Fitting a nanobody to an ENTH domain-containing protein

A protein surface that mixes greasy and polar side chains poses a double problem: a binder must cover the hydrocarbon without burying polar groups unpartnered. The largely helical site on this ENTH domain-containing protein from Phytophthora kernoviae is such a surface. All structures and binding effects described here come from computation rather than measurement.

Target sequence: MNRQVLAEATSLHDGPVPVYLMEEIANTSKASARDAEKIADFMLGRLNKSNLNVKLKALQIISFCIREGGPAFTEAIREEEQELSAYLRT

Starting nanobody: QVQLQESGGGLVQPGGSLRLSCAASGSTFSILVFGWYRQAPGKQRELVAAIAELGIAVYADSVKGRFTISRDNAKNTVYLQMNSLKPEDTAVYYCTAIDPSGGGEYWGQGTQVTVSS

Predicted structure:
């Protein structure tokens, strides 16, 4: 998956992310576990941007890919969320 | 298709706490991306926090460490726990939902939060 496509999908100004872009991202994550992990890492990185619109778009893509993407995507999201939660629990 | 009902607003002193609730009905709750927006008099509406499936959440810098968004899938309810409240937090708070599969956005009617001594 081209990082430029992922950056563009999270940088849209108006409305929700277009479904055709989310379908492309989800299909890529189904075709390759490595690509699923890379897409997950990219989206988690977008959540750290100070621009809340970018963060909201990333959440939308994550939610879509949990349902419509490959299982490696969901596992990568769970692993990162668990590590962050464990770190912050203290 | 999705209906959102906020509750829990009210008057509170600075330093106090409130918990807002948002009951959702209509569509499948778990896929929705929920958010809380607020609008103070004379200001633009702003995103405060958002939460997706698996509990992944983001926050505006102005509320980090004081506000916590959460969701209870069994009750179809989203919460905003607001601690260490300041007069600047005074606003109408709106619950929102985005259905990523359909591209729709949904808004509740809002609940007033007033932080005043």
């Amino acid at each position: 998956m081209n990082r430029q496509v992922l950056a563009e999908a999270t940088s849209l100004h108006d409305g929700p992310v277009p479904v055709y872009l989310m379908e492309e991202i989800a299909n890529t994550s189904k075709a390759s576990a490595r690509d699923a992990e890379k897409i997950a890492d990219f989206m988690l990185g977008r959540l750290n941007k100070s621009n809340l619109n970018v963060k909201l778009k990333a959440l939308q893509i994550i939610s879509f890919c949990i349902r419509e993407g490959g299982p490696a995507f969901t596992e990568a999201i769970r692993e990162e969320e668990q590590e962050l939660s464990a770190y912050l629990r203290t | 298709q999705v209906q959102l009902q906020e509750s829990g607003g009210g008057l509170v002193q600075p330093g106090g706490s409130l918990r807002l609730s948002c009951a959702a009905s209509g569509s499948t709750f778990s896929i929705l991306v929920f958010g809380w927006y607020r609008q103070a008099p004379g200001k633009q509406r702003e995103l405060v926090a958002a939460i997706a499936e698996l509990g992944i959440a983001v926050y505006a810098d102005s509320v980090k460490g004081r506000f916590t968004i959460s969701r209870d899938n069994a009750k179809n309810t989203v919460y905003l726990q607001m601690n260490s409240l300041k007069p600047e937090d005074t606003a109408v708070y709106y619950c929102t939902a985005i259905d990523p599969s359909g591209g729709g956005e949904y808004w509740g009617q809002g609940t007033q939060v007033t932080v005043s001594s």

Numbering is sequential along each chain, with no antibody scheme. Initially, the binder's Val33, Ala52, Ile56 and Val58 gather around target Leu59, while its Glu53 forms a salt bridge with target Arg67.

In round 1, Leu54Gly in the binder's CDR2 loop is expected to leave affinity about the same. Leucine rests against target Ile66 and Arg78, whereas glycine makes no lasting contact, suggesting that this packing contributes little. The starting design stays.

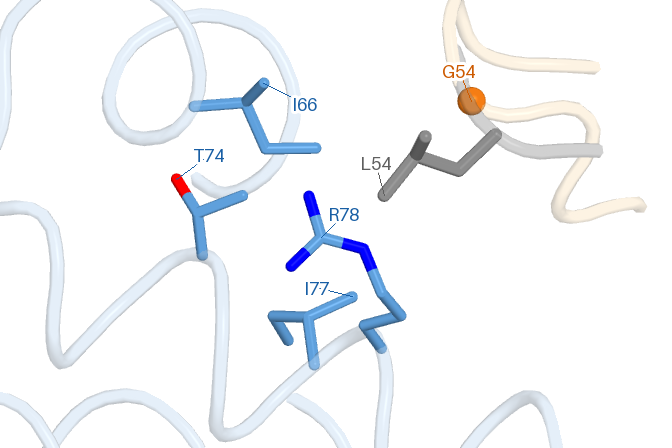
Leu54Gly near target Ile66 and Arg78, with the old side chain gray, the new orange and target residues blue. Here and below, any dashes link polar atoms that lie close in one sampled model; a bond that most other predictions lack is treated as absent in the text.

Round 2 makes Pro100Ala in CDR3, which is expected to enhance affinity. Proline lies against target Ser63 and Phe64, while alanine only grazes that area. However, binder Leu32 now meets both residues and forms a backbone hydrogen bond to the serine, although binder Ile31 stops packing against target Arg67. Removing the rigid ring may let the neighboring CDR1 loop settle closer. This becomes the best design so far.

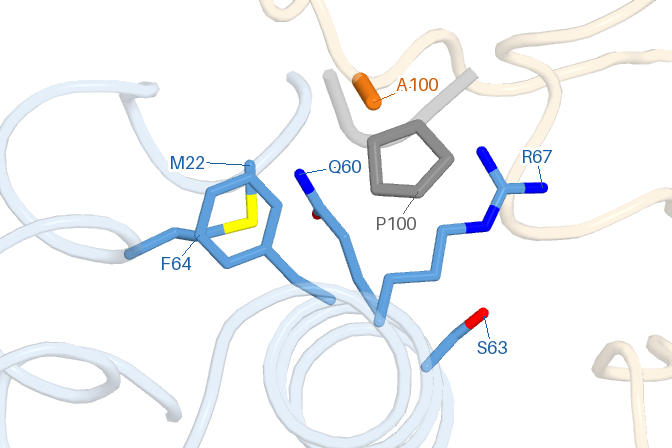
Pro100Ala beside target Ser63, Phe64 and Arg67.

Ala52Ser, Val58Ile and Gly103Pro together are expected to help in round 3. Isoleucine keeps valine's contacts with target Leu52, Lys55 and Leu59 and adds Leu56. Binder Ser52 still meets target Leu59, Pro103 brushes target Pro16, and binder Leu32 loses its hydrogen bond. Fuller burial of the leucine patch is a plausible cause, though no change is isolated. All three are carried forward.

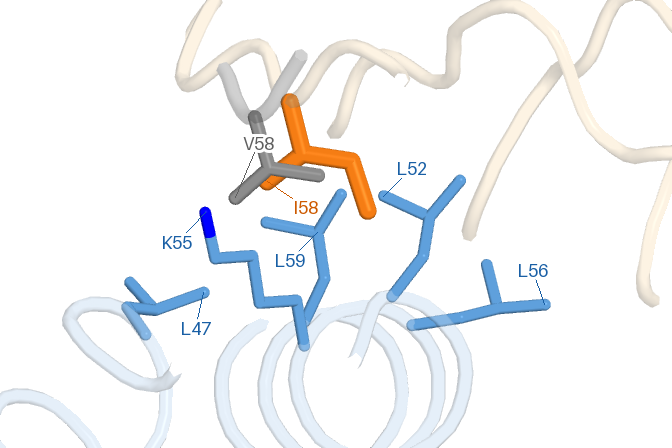
Val58Ile among target Leu52, Lys55, Leu56 and Leu59.

Round 4 combines Phe29Met, Ser30Thr, Tyr59Gly and Ile98Val, and is expected to reduce affinity. The shorter valine keeps target Pro16 but no longer reaches Leu56 or Gln60. Binder Thr30 gains contact with target Arg67, yet that arginine loses its backbone hydrogen bonds with binder positions 29 and 31 and its packing with binder Leu32. Either group of losses could matter, and the changes are dropped.

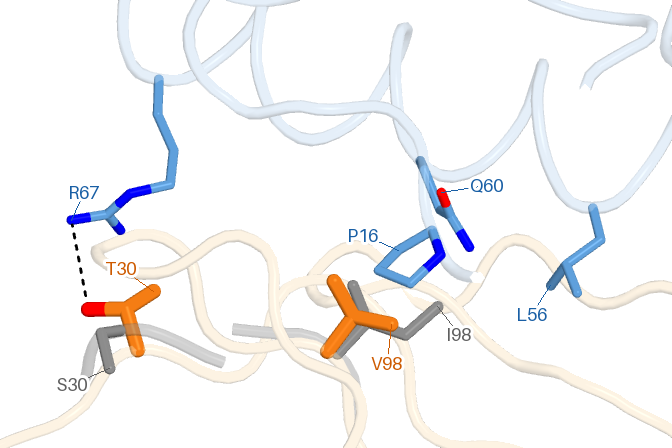
Ile98Val and Ser30Thr with target Pro16, Leu56, Gln60 and Arg67.

In round 5, Leu32Tyr, Ile56Gln, Gly102Leu and Pro103Leu are expected to hurt greatly. Tyrosine gains a backbone hydrogen bond to target Ser63 but loses target Met22. Isoleucine had packed against target Leu59 and Glu81, whereas polar glutamine only skims nearby hydrophobic residues. Packing on target Leu52 and Pro16 also falls away, so a broad loss of nonpolar contact may be responsible. None is kept.

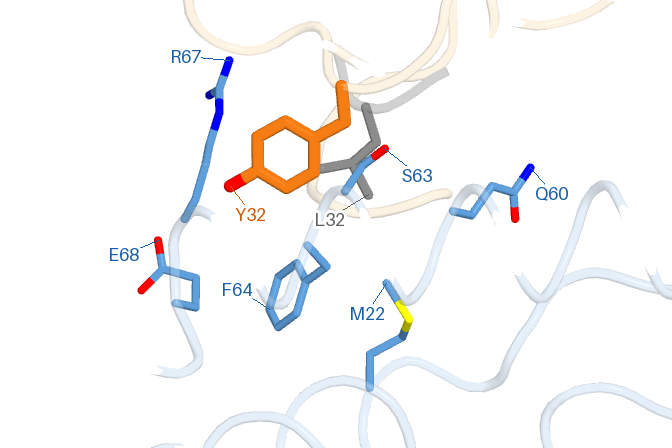
Leu32Tyr near target Met22, Ser63, Phe64 and Arg67.

Ala57Thr, in round 6, is expected to make little difference and is not adopted. Neither side chain engages the target steadily.

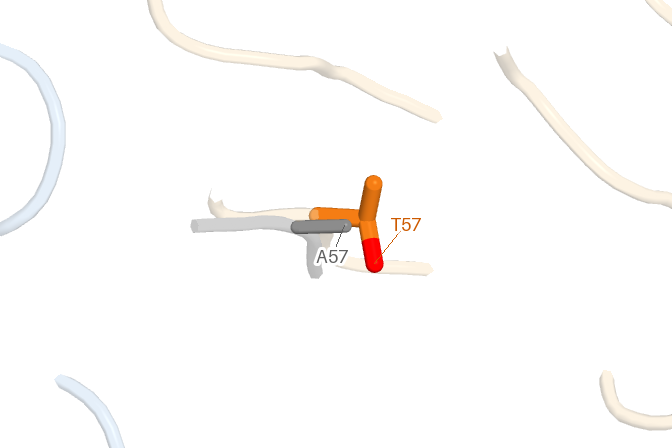
Ala57Thr, with no target residue near enough to draw.

Round 7 brings Ile58Leu, Ala100Ile, Gly102Met and Gly104Asp, which are expected to hurt. Leucine trades target Leu52 for target Leu47, while methionine and aspartate find little to touch. Binder Ile100 settles against target Phe64, but binder Leu32 loses target Met22. As round 2 suggests, bulk at position 100 may interfere with CDR1. The set is discarded.

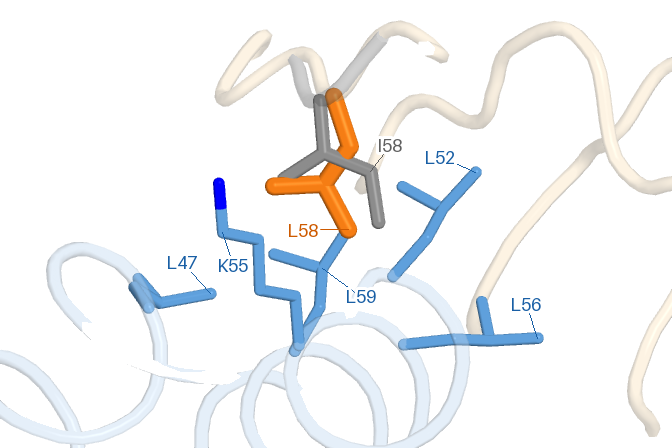
Ile58Leu among target Leu47, Leu52, Leu56 and Leu59.

With Ser30Gly, Leu32Tyr and Gly104Arg, round 8 is expected to reduce affinity sharply. Tyrosine again misses target Met22, and binder Ile98 and Glu105 both lose target Pro16. Neither glycine nor arginine compensates. The resemblance to round 5 suggests that the ring fits poorly at position 32, although it is not tested alone. The best design so far stands.

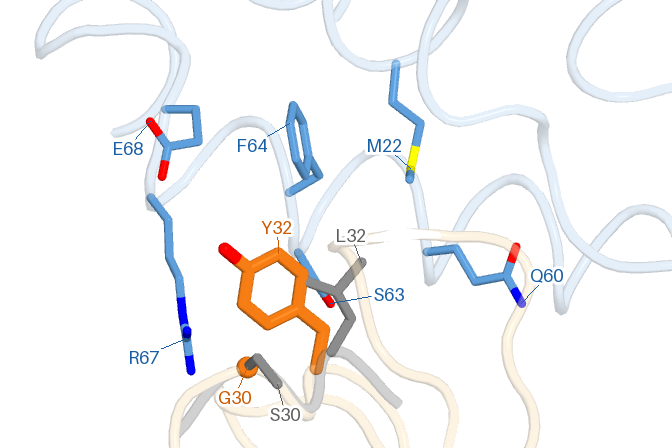
Leu32Tyr and Ser30Gly with target Met22, Ser63, Phe64 and Arg67.

Leu32Phe, Ala50Leu, Leu54Arg and Ile58Tyr are expected to hurt severely in round 9. No reliable binding arrangement emerges, so new contacts cannot be assigned. All four side chains grow, and crowding is plausible where binder Leu32 and Ile58 already fit closely. These changes are set aside.

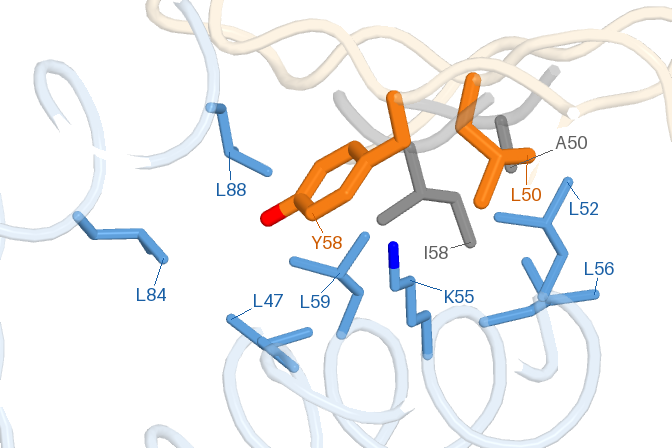
Ile58Tyr and Ala50Leu near target Leu52, Leu56 and Leu59.

Round 10 tests Glu105Phe alone, and it is expected to reduce affinity. Both side chains lie against target Pro16, but with phenylalanine present, binder Ile98 loses that proline. The ring may displace a useful neighbor without adding coverage, and glutamate stays.

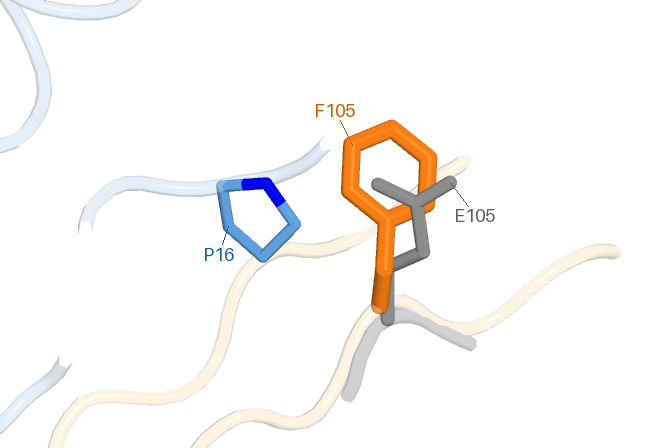
Glu105Phe beside target Pro16.

In round 11, Phe29Tyr, Ile58Trp, Ala100Trp and Glu105Phe are expected to reduce affinity greatly. The complex is too uncertain for contacts to explain the result. Tryptophan may be too large against the target's leucine patch or beside its Phe64, and Glu105Phe is already unfavorable alone. Nothing is retained.

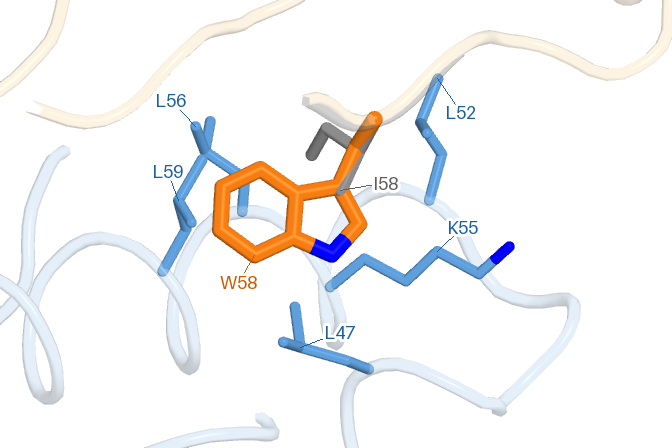
Ile58Trp, laid onto the earlier design's pose, near target Leu52, Lys55, Leu56 and Leu59.

Round 12 alters CDR2 with Ile51Val, Ser52Arg, Leu54Phe and Tyr59Met, and is expected to hurt badly. This variant also cannot be placed with confidence. One possible cause is the long, charged arginine replacing a small residue against target Leu59. The best design so far is unchanged.

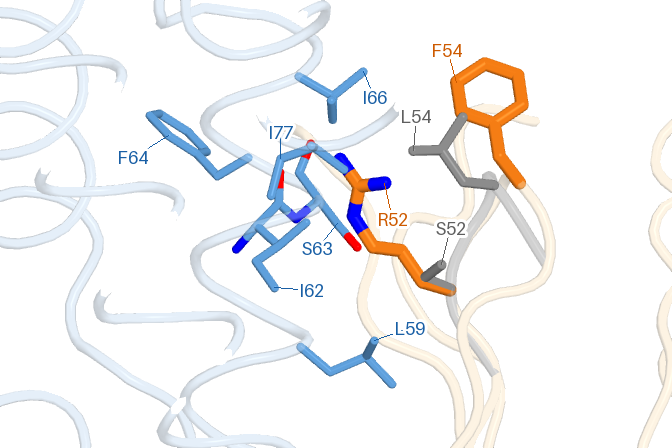
Ser52Arg and Leu54Phe, laid onto the earlier design's pose, near target Leu59, Ser63 and Ile66.

Round 13 alters CDR2 with Glu53Asp, Ile56Trp, Ala57Thr and Tyr59Arg, and is expected to enhance affinity. Tryptophan keeps isoleucine's contacts with target Leu59 and Glu81, extends to target Leu44, Leu47 and Ile77, and hydrogen bonds to the glutamate. Its indole suits this mixed surface, offering a broad nonpolar face and an NH donor. The shorter aspartate gives up packing against target Arg67 but preserves the salt bridge and adds a hydrogen bond to target Ser63.

Binder Thr57 and Arg59 make little or no contact. Elsewhere, binder Ala100 closes onto target Phe64, and binder Lys64 no longer sits near the like charge of target Lys55. Tryptophan and aspartate seem the likeliest contributors, but their shares cannot be separated. All four changes enter the best design so far.

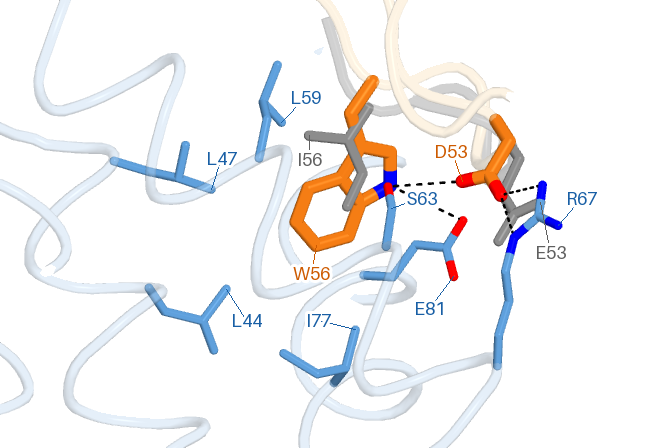
Ile56Trp and Glu53Asp with target Leu44, Leu47, Ser63, Arg67, Ile77 and Glu81.

Ser101Phe is expected neither to help nor to hurt in round 14. Serine just brushes target Val19, whereas phenylalanine reaches target Phe64 and Glu68. Binder Ile98 meanwhile loses target Leu56, perhaps cancelling the gain. Serine remains.

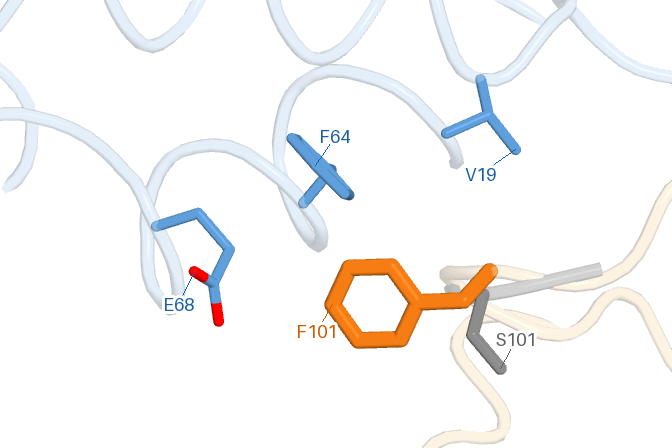
Ser101Phe near target Val19, Phe64 and Glu68.

In round 15, Ile31Asp, Ile58Asn, Arg59Asn and Ser101Asn are expected to reduce affinity steeply. There is no dependable model of the new contacts. Asparagine at position 58 would put a polar amide against the target's leucines, a likely penalty, though the other changes may contribute. All are dropped.

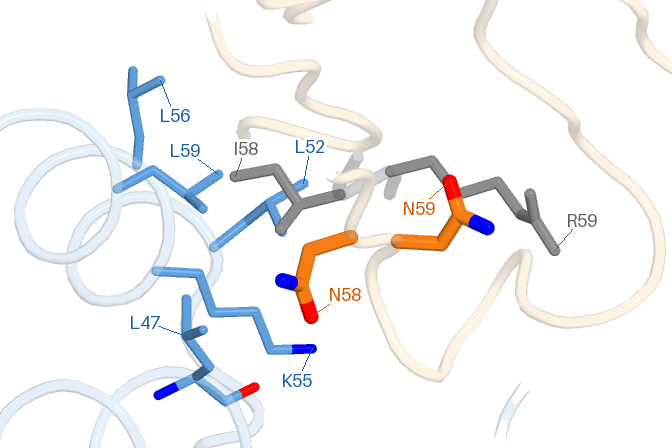
Ile58Asn and Arg59Asn near target Leu52, Lys55, Leu56 and Leu59.

Round 16 makes Phe29Ser, with no appreciable effect expected on affinity. Both residues hydrogen bond to target Arg67 through the backbone, which probably explains why the ring is dispensable. The change is not carried forward.

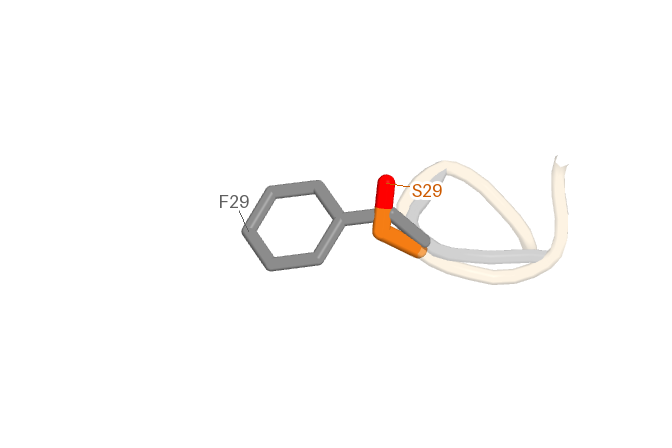
Phe29Ser, with no target residue close enough to show.

Ala50Ser, Asp53Glu and Ile58Leu are expected to hurt in round 17. Glutamate keeps the salt bridge with target Arg67 but loses the hydrogen bond to target Ser63. Serine, like alanine, only grazes target Leu56 and Leu59, and leucine meets the same residues as isoleucine. The lost bond is the most visible explanation, although altered branching or polarity could also matter. The set is not kept.

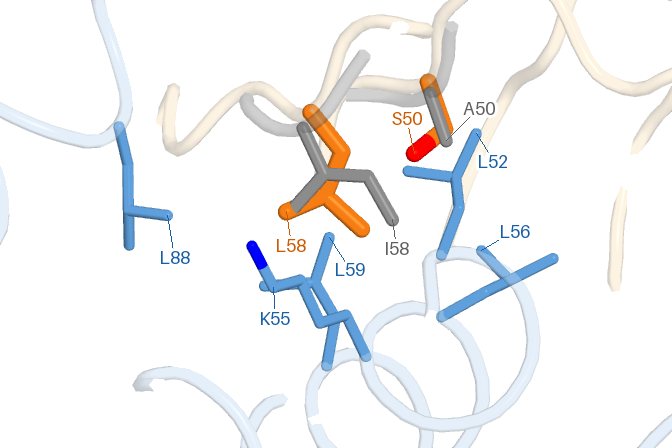
Ile58Leu and Ala50Ser near target Leu52, Leu56 and Leu59.

In round 18, Gly102Ala is expected to leave affinity essentially unchanged. Either residue makes only glancing contact with target Val19, and glycine stays.

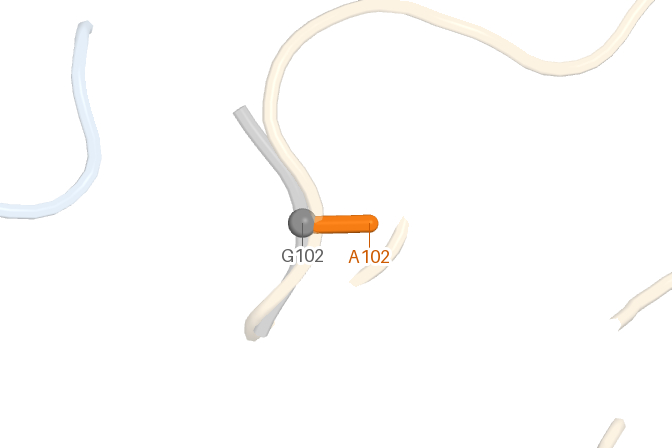
Gly102Ala, with no target residue within drawing range.

The best design overall comes from round 13 and is predicted to bind far better than the start. It carries Ala52Ser, Glu53Asp, Ile56Trp, Ala57Thr, Val58Ile, Tyr59Arg, Pro100Ala and Gly103Pro.

Final nanobody: QVQLQESGGGLVQPGGSLRLSCAASGSTFSILVFGWYRQAPGKQRELVAAISDLGWTIRADSVKGRFTISRDNAKNTVYLQMNSLKPEDTAVYYCTAIDASGPGEYWGQGTQVTVSS

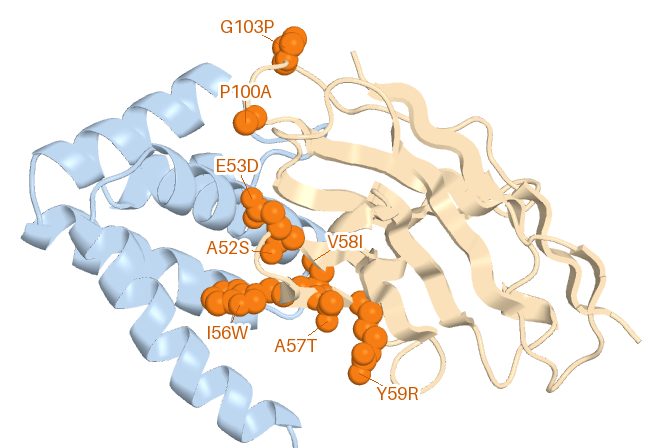
The final complex, with the target pale blue, the binder pale orange and side chains that differ from the start as orange spheres.

For this target, the predictions favor hydrophobic side chains sized to their places. In the binder, Trp56 spans the surface around target Leu44, Ile77 and Glu81, and Ile58 covers target Leu52, Leu56 and Leu59. Binder Leu32 reaches target Met22 and Phe64, apparently helped by a small alanine at position 100, while binder Ile98 bridges target Pro16, Leu56 and Gln60. The favored polar contacts center on target Arg67, held by the binder's backbone at positions 29 and 31 and by its Asp53, which also bonds to target Ser63.

The predictions disfavor phenylalanine at binder position 105 and, relative to alanine, proline at 100. Less certainly, because the changes come in groups, they argue against aromatic rings at 32 or 58, leucine at 58, polar amides at 56 or 58, arginine at 52 and a shorter side chain at 98.